Biochemist: The target is a Lactobacillus toxin-antitoxin system antitoxin subunit: MTESIKTPTVAETINDEYLQPLGLSTTDLAQAIHVPAARIKDILHGSQEITADISLRLAKFFGVSDAYFLNLQSDIDLRDAKKHLSRDLSAIKPFTEVQAKNKESLN

The starting design is a 91-residue minibinder: SEFERALNLVVKGKFTEIKLDLEQRRELRKKIIEVLKAEGVPEAEAKKIAALAIMRAFGKIENGYHVAKVEKGDAPESLEELAKLLIKQLQ

Folding the sequences together gives this model.
């Protein structure tokens, strides 16, 4: 069975692509970026989102752009939301389409 | 090429931009590990090197894509060439 359509969470991505390959525990990461370990655990369990503060700390530690982890979270969240909302989104008309139609109904 | 069509290669003056989505980034990570293992690097070290190479080259996300820049003359023609380029850039 293929898993190619499943979107990983941001927590899974951080753990599988950064922490595990680099040999870092959650405690190692928390100490390195000067935040309580409980906060990192909450993020990795998916019970807390990445904030701007955490993104900046992670970016400094890993040597990536300031918003890298915020953008990673947003990209994953957006992709997942698009899967769940595709029908609802198709029913929403762009503002310019609504505005153009209103002008057509005027004499 | 098929590789160029799959990887959003865009020439911007002195450099070529390479844009990867999450799935393509994961495939690149696997390729880097494969290349390193074929050269005799133990898997654990290969995974560490792959993570470092990707963080260095693709440490920016724009509009849902991981973005790297390479010099215009270094544009890779395959996923394997990209993997080897990123490994070399860590030296």
């Amino acid at each position: 069975m293929t898993e190619s359509i499943k979107t990983p969470t941001v927590a899974e991505t951080i753990n599988d692509e950064y922490l595990q390959p680099l040999g870092l525990s959650t405690t190692d990461l928390a100490q390195a970026i000067h935040v309580p370990a409980a906060r990192i655990k909450d993020i990795l369990h998916g019970s807390q989102e990445i904030t701007a503060d955490i993104s900046l700390r992670l970016a400094k530690f890993f040597g990536v752009s300031d918003a890298y982890f915020l953008n990673l979270q947003s990209d994953i969240d957006l992709r997942d939301a698009k899967k769940h909302l595709s029908r609802d989104l198709s029913a929403i008309k762009p503002f310019t389409e609504v505005q153009a139609k209103n002008k057509e109904s005027l004499n | 090429s098929e590789f160029e069509r799959a990887l959003n290669l865009v020439v911007k003056g002195k450099f070529t931009e390479i844009k990867l989505d999450l799935e393509q980034r994961r495939e690149l990570r696997k390729k880097i590990i494969e290349v390193l293992k074929a050269e005799g690097v133990p898997e654990a070290e290969a995974k560490k090197i792959a993570a470092l190479a990707i963080m260095r080259a693709f440490g920016k996300i724009e509009n849902g894509y991981h973005v790297a820049k390479v010099e215009k003359g270094d544009a890779p023609e395959s996923l394997e060439e990209l993997a080897k380029l990123l490994i070399k850039q860590l030296q």

How does it sit?

Structural biologist: All structures and binding effects here are computed, not measured. On binder helix 2, Leu22 rests against target Ile76 and Arg79, while Arg25 and Arg26 form salt bridges with target Glu17. Helix 3 covers target Tyr18, Leu22 and Phe62. In the following loop, Gly59 hydrogen-bonds to target Ser65, and Ile61 lies against target Tyr68, Asn71 and Leu72.

Biochemist: Should I prioritize V10T, F58W and K60D together?

Structural biologist: No, predicted binding falls. Originally, Val10 in helix 1 makes no lasting contact, while Phe58 and Lys60, around the end of helix 3, graze target Tyr68. The variant cannot be placed reliably, and no swap can be singled out.

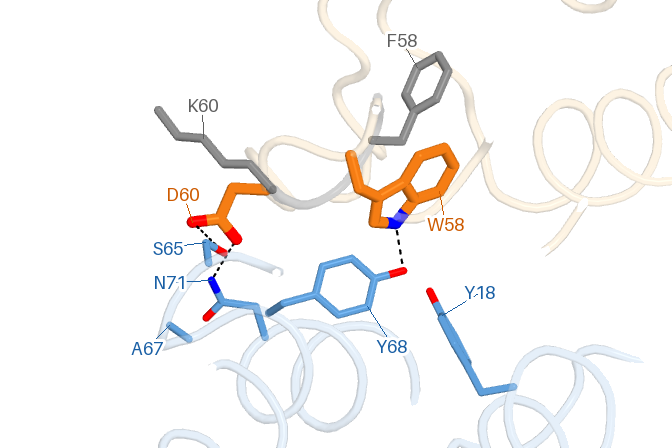
K60D and F58W near target Ser65 and Tyr68, with old side chains gray, new ones orange and target residues blue. These views use one predicted model apiece and draw its polar contacts as dashes; the description keeps to bonds found in a majority of the models.

Biochemist: How does binding shift, if at all, with R25E?

Structural biologist: Downward, in the prediction, leaving no dependable pose. Arg25 pairs with target Glu17 and hydrogen-bonds to target Tyr18 and Tyr68. Glutamate probably puts like charges together.

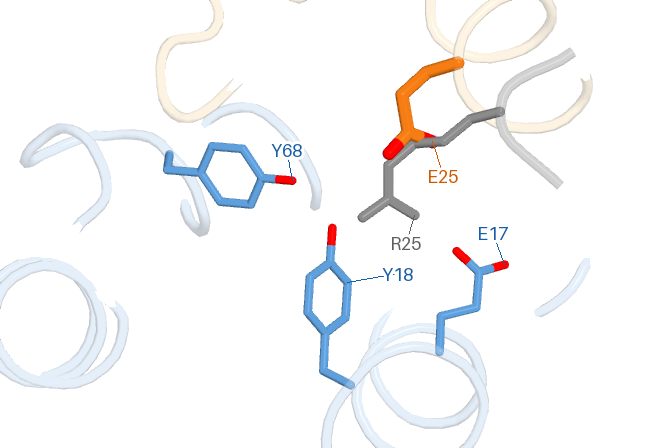
R25E with target Glu17, Tyr18 and Tyr68.

Biochemist: Is R29Q, further along helix 2, an improvement or a liability?

Structural biologist: Neither; it is predicted to be neutral. Arginine skims target Asp16 and Pro21, and glutamine skims Glu17 and Pro21, so little seems to depend on this charge.

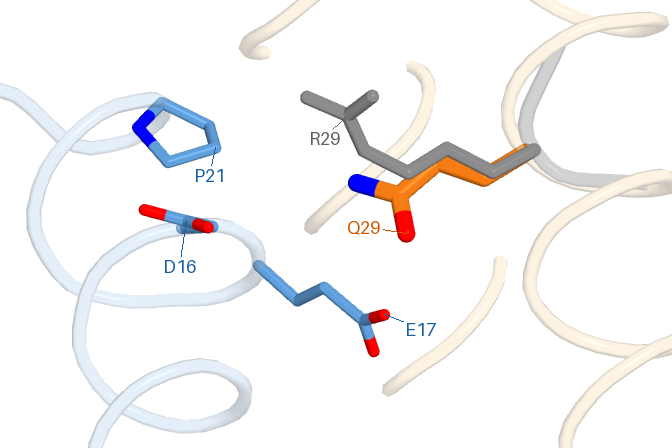
R29Q with target Asp16, Glu17 and Pro21.

Biochemist: What happens if I introduce A44S in helix 3?

Structural biologist: Predicted binding stays put. Neither residue engages the target, although binder Arg25 and Met55 lose some packing.

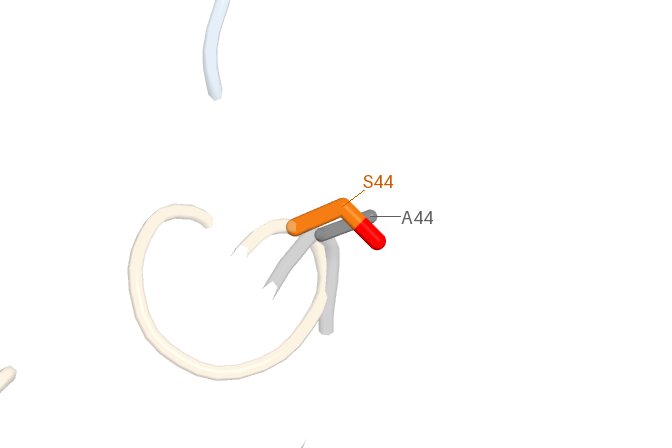
A44S, with no target residue close enough to draw.

Biochemist: Might G59H bind more poorly?

Structural biologist: No, binding should be similar. Histidine keeps the hydrogen bonds to target Ser65, which use the binder's backbone. It adds contact with target Val64, perhaps offset by packing lost at binder Arg25 and His66.

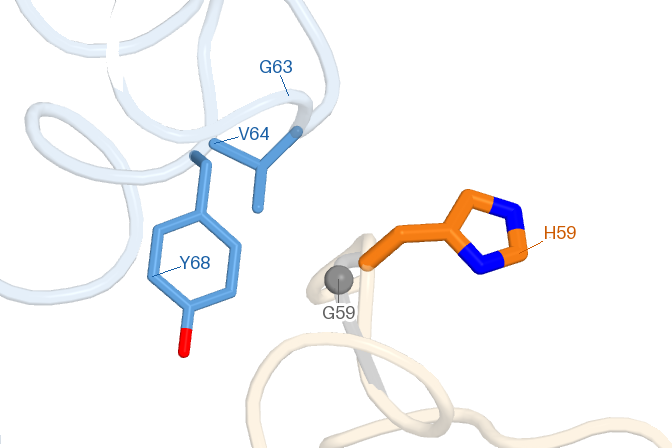
G59H with target Gly63, Val64 and Tyr68.

Biochemist: True or false: E23T, in helix 2, costs some binding.

Structural biologist: False; predicted binding is retained. Neither glutamate nor threonine holds on to the target, and the starting design remains the baseline.

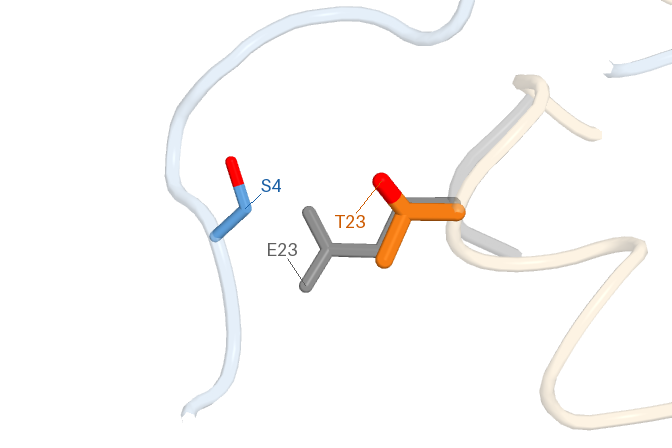
E23T near target Ser4.

Biochemist: Is E23P worth prioritizing?

Structural biologist: Yes, predicted binding rises, making this the baseline. Proline meets target Arg79, which glutamate does not. Its ring may also steady the helix's first turn, where proline fits well. Some packing is lost elsewhere, but binder Lys47 gains target Pro21 and Met55 gains target Val64.

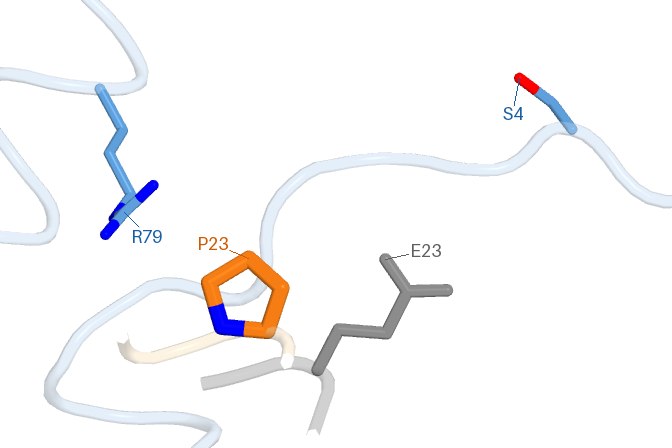
E23P with target Ser4 and Arg79.

Biochemist: Which way does binding move with R25L, I61L and H66Y?

Structural biologist: Upward, by prediction, and all three are carried forward. Leu25 gives up the bonds to target Glu17 and Tyr18, so those appear dispensable. Leu61 trades target Tyr68 and Leu72 for Ala67 and a backbone hydrogen bond to Ser65. On strand 2, where histidine was only brushing the target, Tyr66 lies against target Tyr68 and hydrogen-bonds to Asn71. The credit cannot be divided.

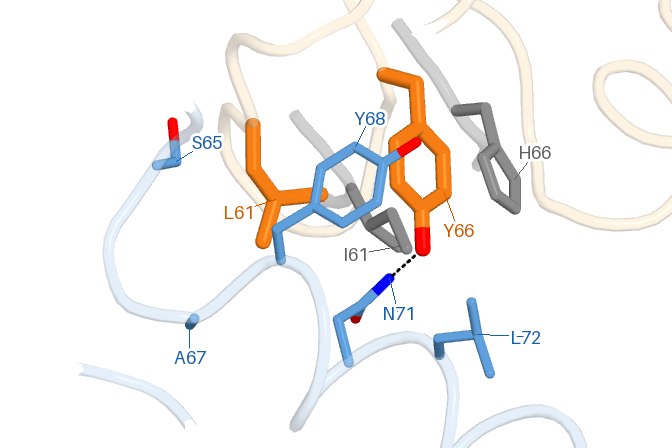
I61L and H66Y with target Ser65, Ala67, Tyr68 and Asn71.

Biochemist: Do K47E, G59A and L61G help or hurt?

Structural biologist: They are a large predicted liability, with no trustworthy pose. In the baseline, Lys47 contacts target Pro21, Gly59 bonds to Ser65, and Leu61 covers Ala67 and Asn71. Glycine at 61 could empty that patch and loosen the loop, but any of the swaps may contribute.

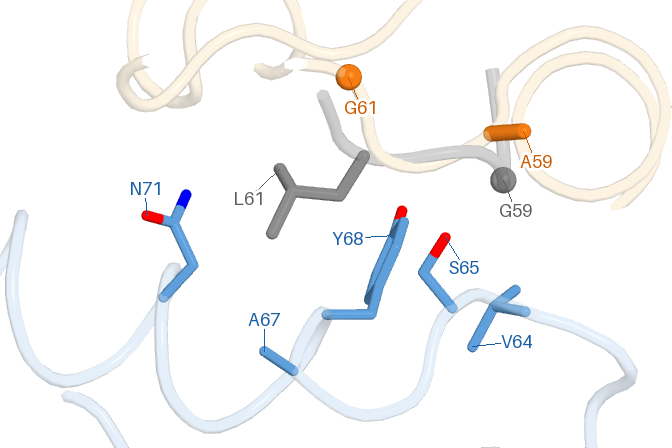
L61G and G59A laid onto the earlier pose, with target Val64, Ser65, Ala67 and Asn71.

Biochemist: Suppose I introduce F15H, in an early loop. What happens?

Structural biologist: Predicted binding increases, and this becomes the baseline. Neither ring has a persistent target contact, so the interface doesn't explain the gain.

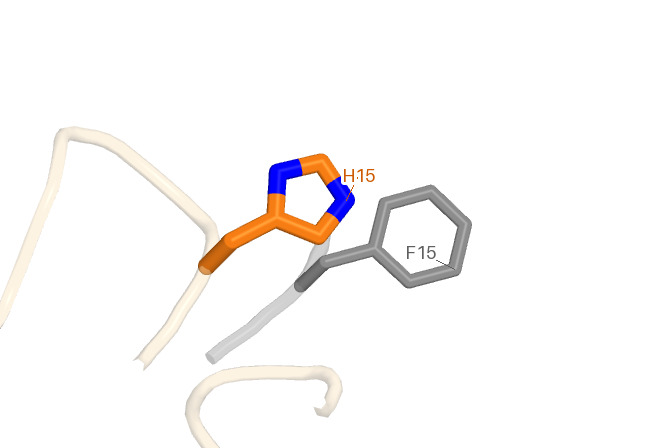
F15H, with no target residue within drawing range.

Biochemist: Would you expect poorer binding from L61I?

Structural biologist: Yes, much poorer binding is expected. The pose shifts, and residue 61 leaves target Ser65, Ala67 and Asn71 for Tyr68, Leu72 and Asp75. Binder Leu22 loses target Asp75 and Ile76, and Arg26 loses Pro8. Isoleucine is the starting residue, so its fit apparently depends on the other swaps made since.

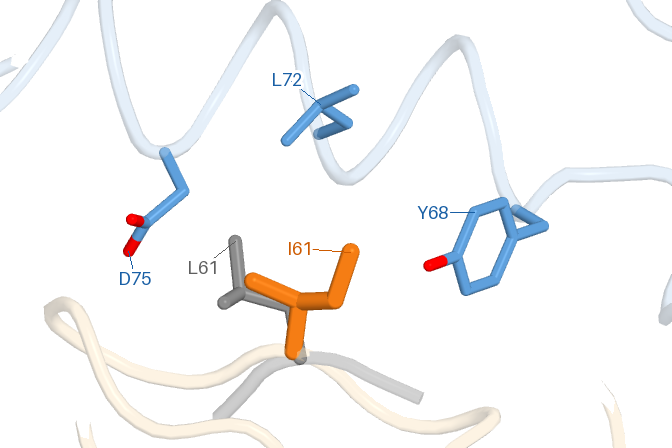
L61I with target Tyr68, Leu72 and Asp75, the old binder laid onto the new pose.

Biochemist: True or false: L61Q sacrifices binding.

Structural biologist: True, the prediction shows a loss. Glutamine keeps the backbone bond to target Ser65 and hydrogen-bonds to Asn71, but the Ala67 contact goes, as does binder Tyr66's bond to Asn71. A polar side chain here may simply compete with the tyrosine.

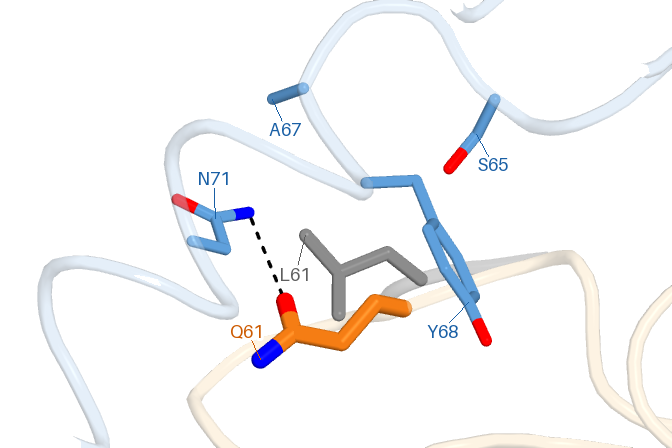
L61Q with target Ser65, Ala67 and Asn71.

Biochemist: Should P23G with R26L be a priority?

Structural biologist: No, computed binding drops. Glycine loses proline's contact with target Arg79. Arg26 lies against target Pro8, hydrogen-bonds to Thr13 and pairs with Glu17, whereas leucine only grazes the latter two. Binder Arg29 picks up Glu17, seemingly not enough to compensate. Either swap could be responsible.

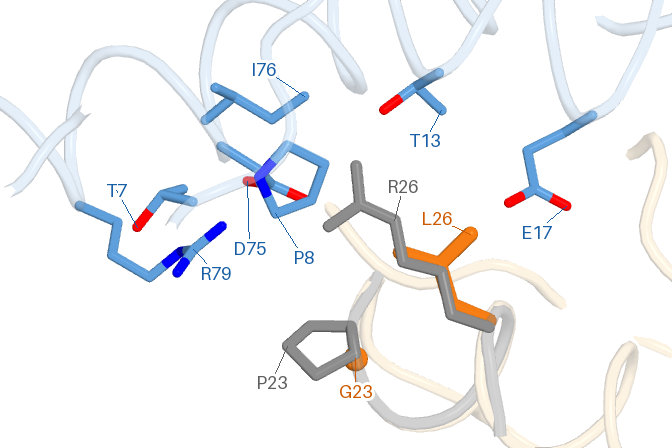
R26L and P23G with target Pro8, Thr13, Glu17 and Arg79.

Biochemist: Does binding shift with R26E plus K48R?

Structural biologist: Not appreciably, in the prediction, so the baseline stands. Glu26 abandons arginine's partners but forms a salt bridge with target Arg79, which may compensate. In helix 3, Arg48 settles against target Pro21, which lysine only skims, and binder Tyr66 gains target Leu72.

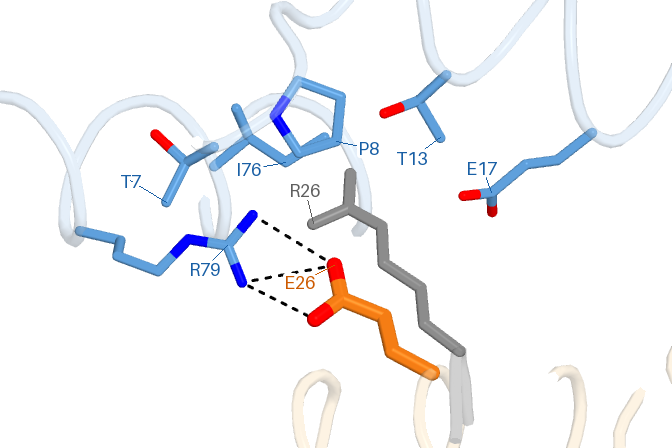
R26E with target Thr13, Glu17 and Arg79.

Biochemist: Is K48R with G59L an asset or a liability?

Structural biologist: A severe predicted liability, leaving no credible pose. Lys48 only brushes target Pro21 and Leu22, while Gly59 ties the loop to target Ser65. Arg48 is tolerated in the previous variant, so I suspect Leu59, though it isn't isolated. Size alone is a poor explanation, since histidine fits there on an earlier baseline.

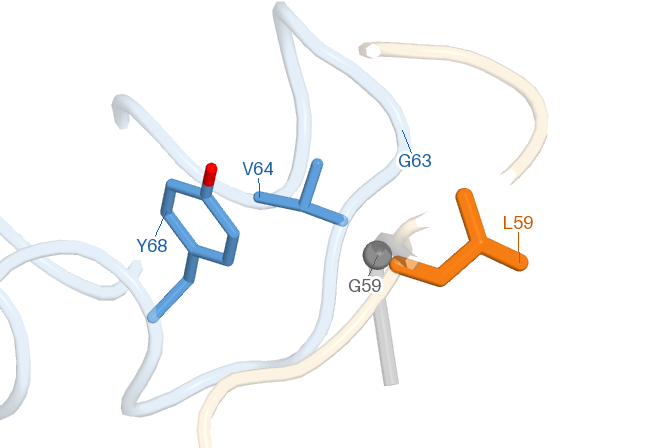
G59L with target Gly63, Val64 and Tyr68.

Biochemist: What becomes of binding if I introduce L22P?

Structural biologist: It decreases sharply in the model. Binder Leu22 nestles against target Asp75 and Ile76, whereas proline just reaches Arg79. The pose moves, and Arg26 loses its hold on target Pro8, Thr13 and Glu17. Leucine's nonpolar bulk probably anchors this end of helix 2.

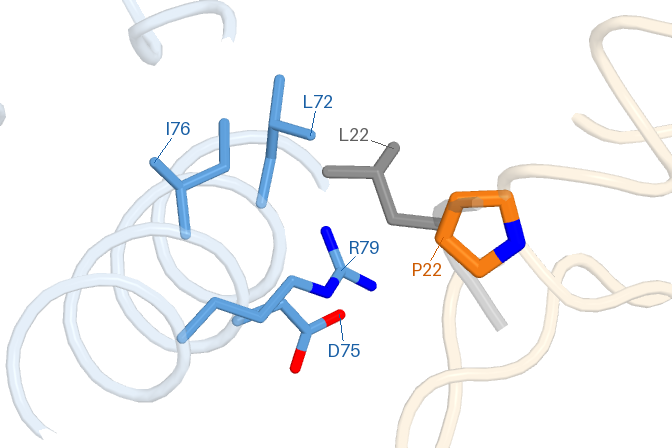
L22P with target Asp75, Ile76 and Arg79.

Biochemist: Might R26A with K48R bind less well?

Structural biologist: Yes, far weaker binding is expected. Arg48 sits more firmly than lysine against target Pro21 and Leu22, but Ala26 loses Arg26's partners and finds no others. This differs from the neutral R26E and K48R variant only at 26, suggesting that the position needs to reach a charged partner.

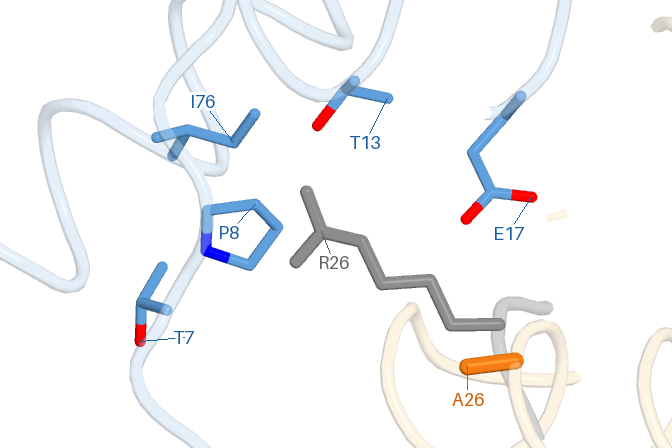
R26A with target Pro8, Thr13 and Glu17.

Biochemist: True or false: L36A with L61V costs binding.

Structural biologist: False; predicted binding improves, and both swaps are kept. Position 36, in helix 2, stays clear of the target. Val61 retains target Ser65 and Asn71 while exchanging Ala67 for Tyr68, and binder Gly64 gains a backbone hydrogen bond to Asn71. The smaller valine may let the loop settle closer, though Ala36 could contribute indirectly.

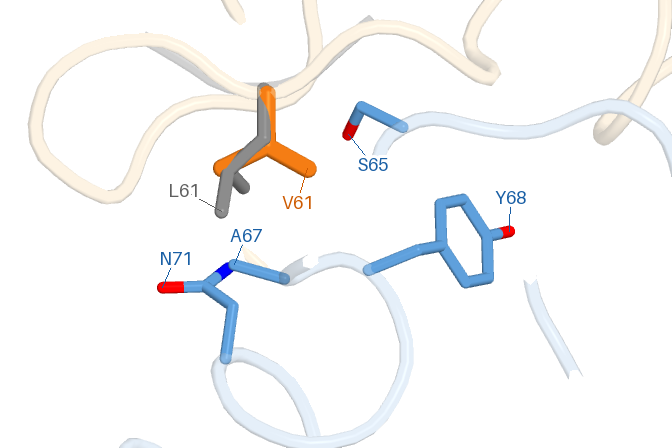
L61V with target Ser65, Ala67, Tyr68 and Asn71.

Biochemist: Which design comes out best overall?

Structural biologist: That last variant, with F15H, E23P, R25L, L36A, I61V and H66Y relative to the start. Its predicted binding is far better, and its interface is modelled with confidence.

Its sequence is: SEFERALNLVVKGKHTEIKLDLPQLRELRKKIIEVAKAEGVPEAEAKKIAALAIMRAFGKVENGYYVAKVEKGDAPESLEELAKLLIKQLQ

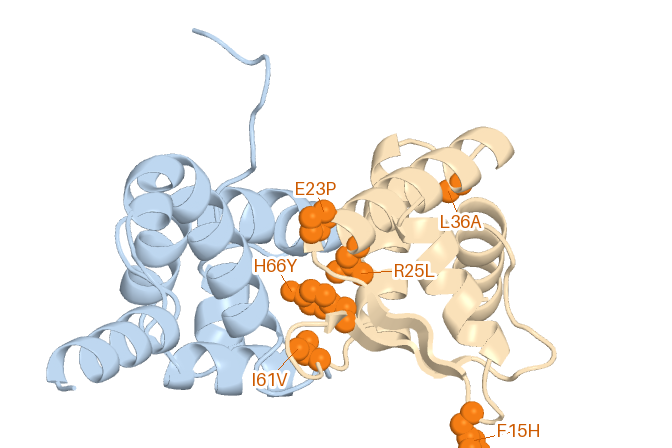
The final complex, target pale blue and binder pale orange, with side chains that differ from the start as orange spheres.

Biochemist: So what does this target want from a binder?

Structural biologist: The predictions favor nonpolar packing bordered by polar bonds. Binder Leu22 covers target Leu72, Asp75 and Ile76, while Pro23 and a salt bridge from Asp21 engage target Arg79. Position 26 does well with arginine reaching target Glu17, or, alongside Arg48, glutamate reaching Arg79. Binder Ala51, Leu52 and Met55 supply a nonpolar face for target Tyr18, Leu22, Phe62 and Val64.

In the loop, they favor backbone bonds from Gly59 to target Ser65, and valine or leucine at 61, with Tyr66 nearby engaging target Tyr68 and Asn71. They disfavor proline at 22, glutamate at 25, alanine at 26, and glutamine or, in the later setting, isoleucine at 61. Leucine at 59 and glycine at 61 are suspect, but appear only in combinations.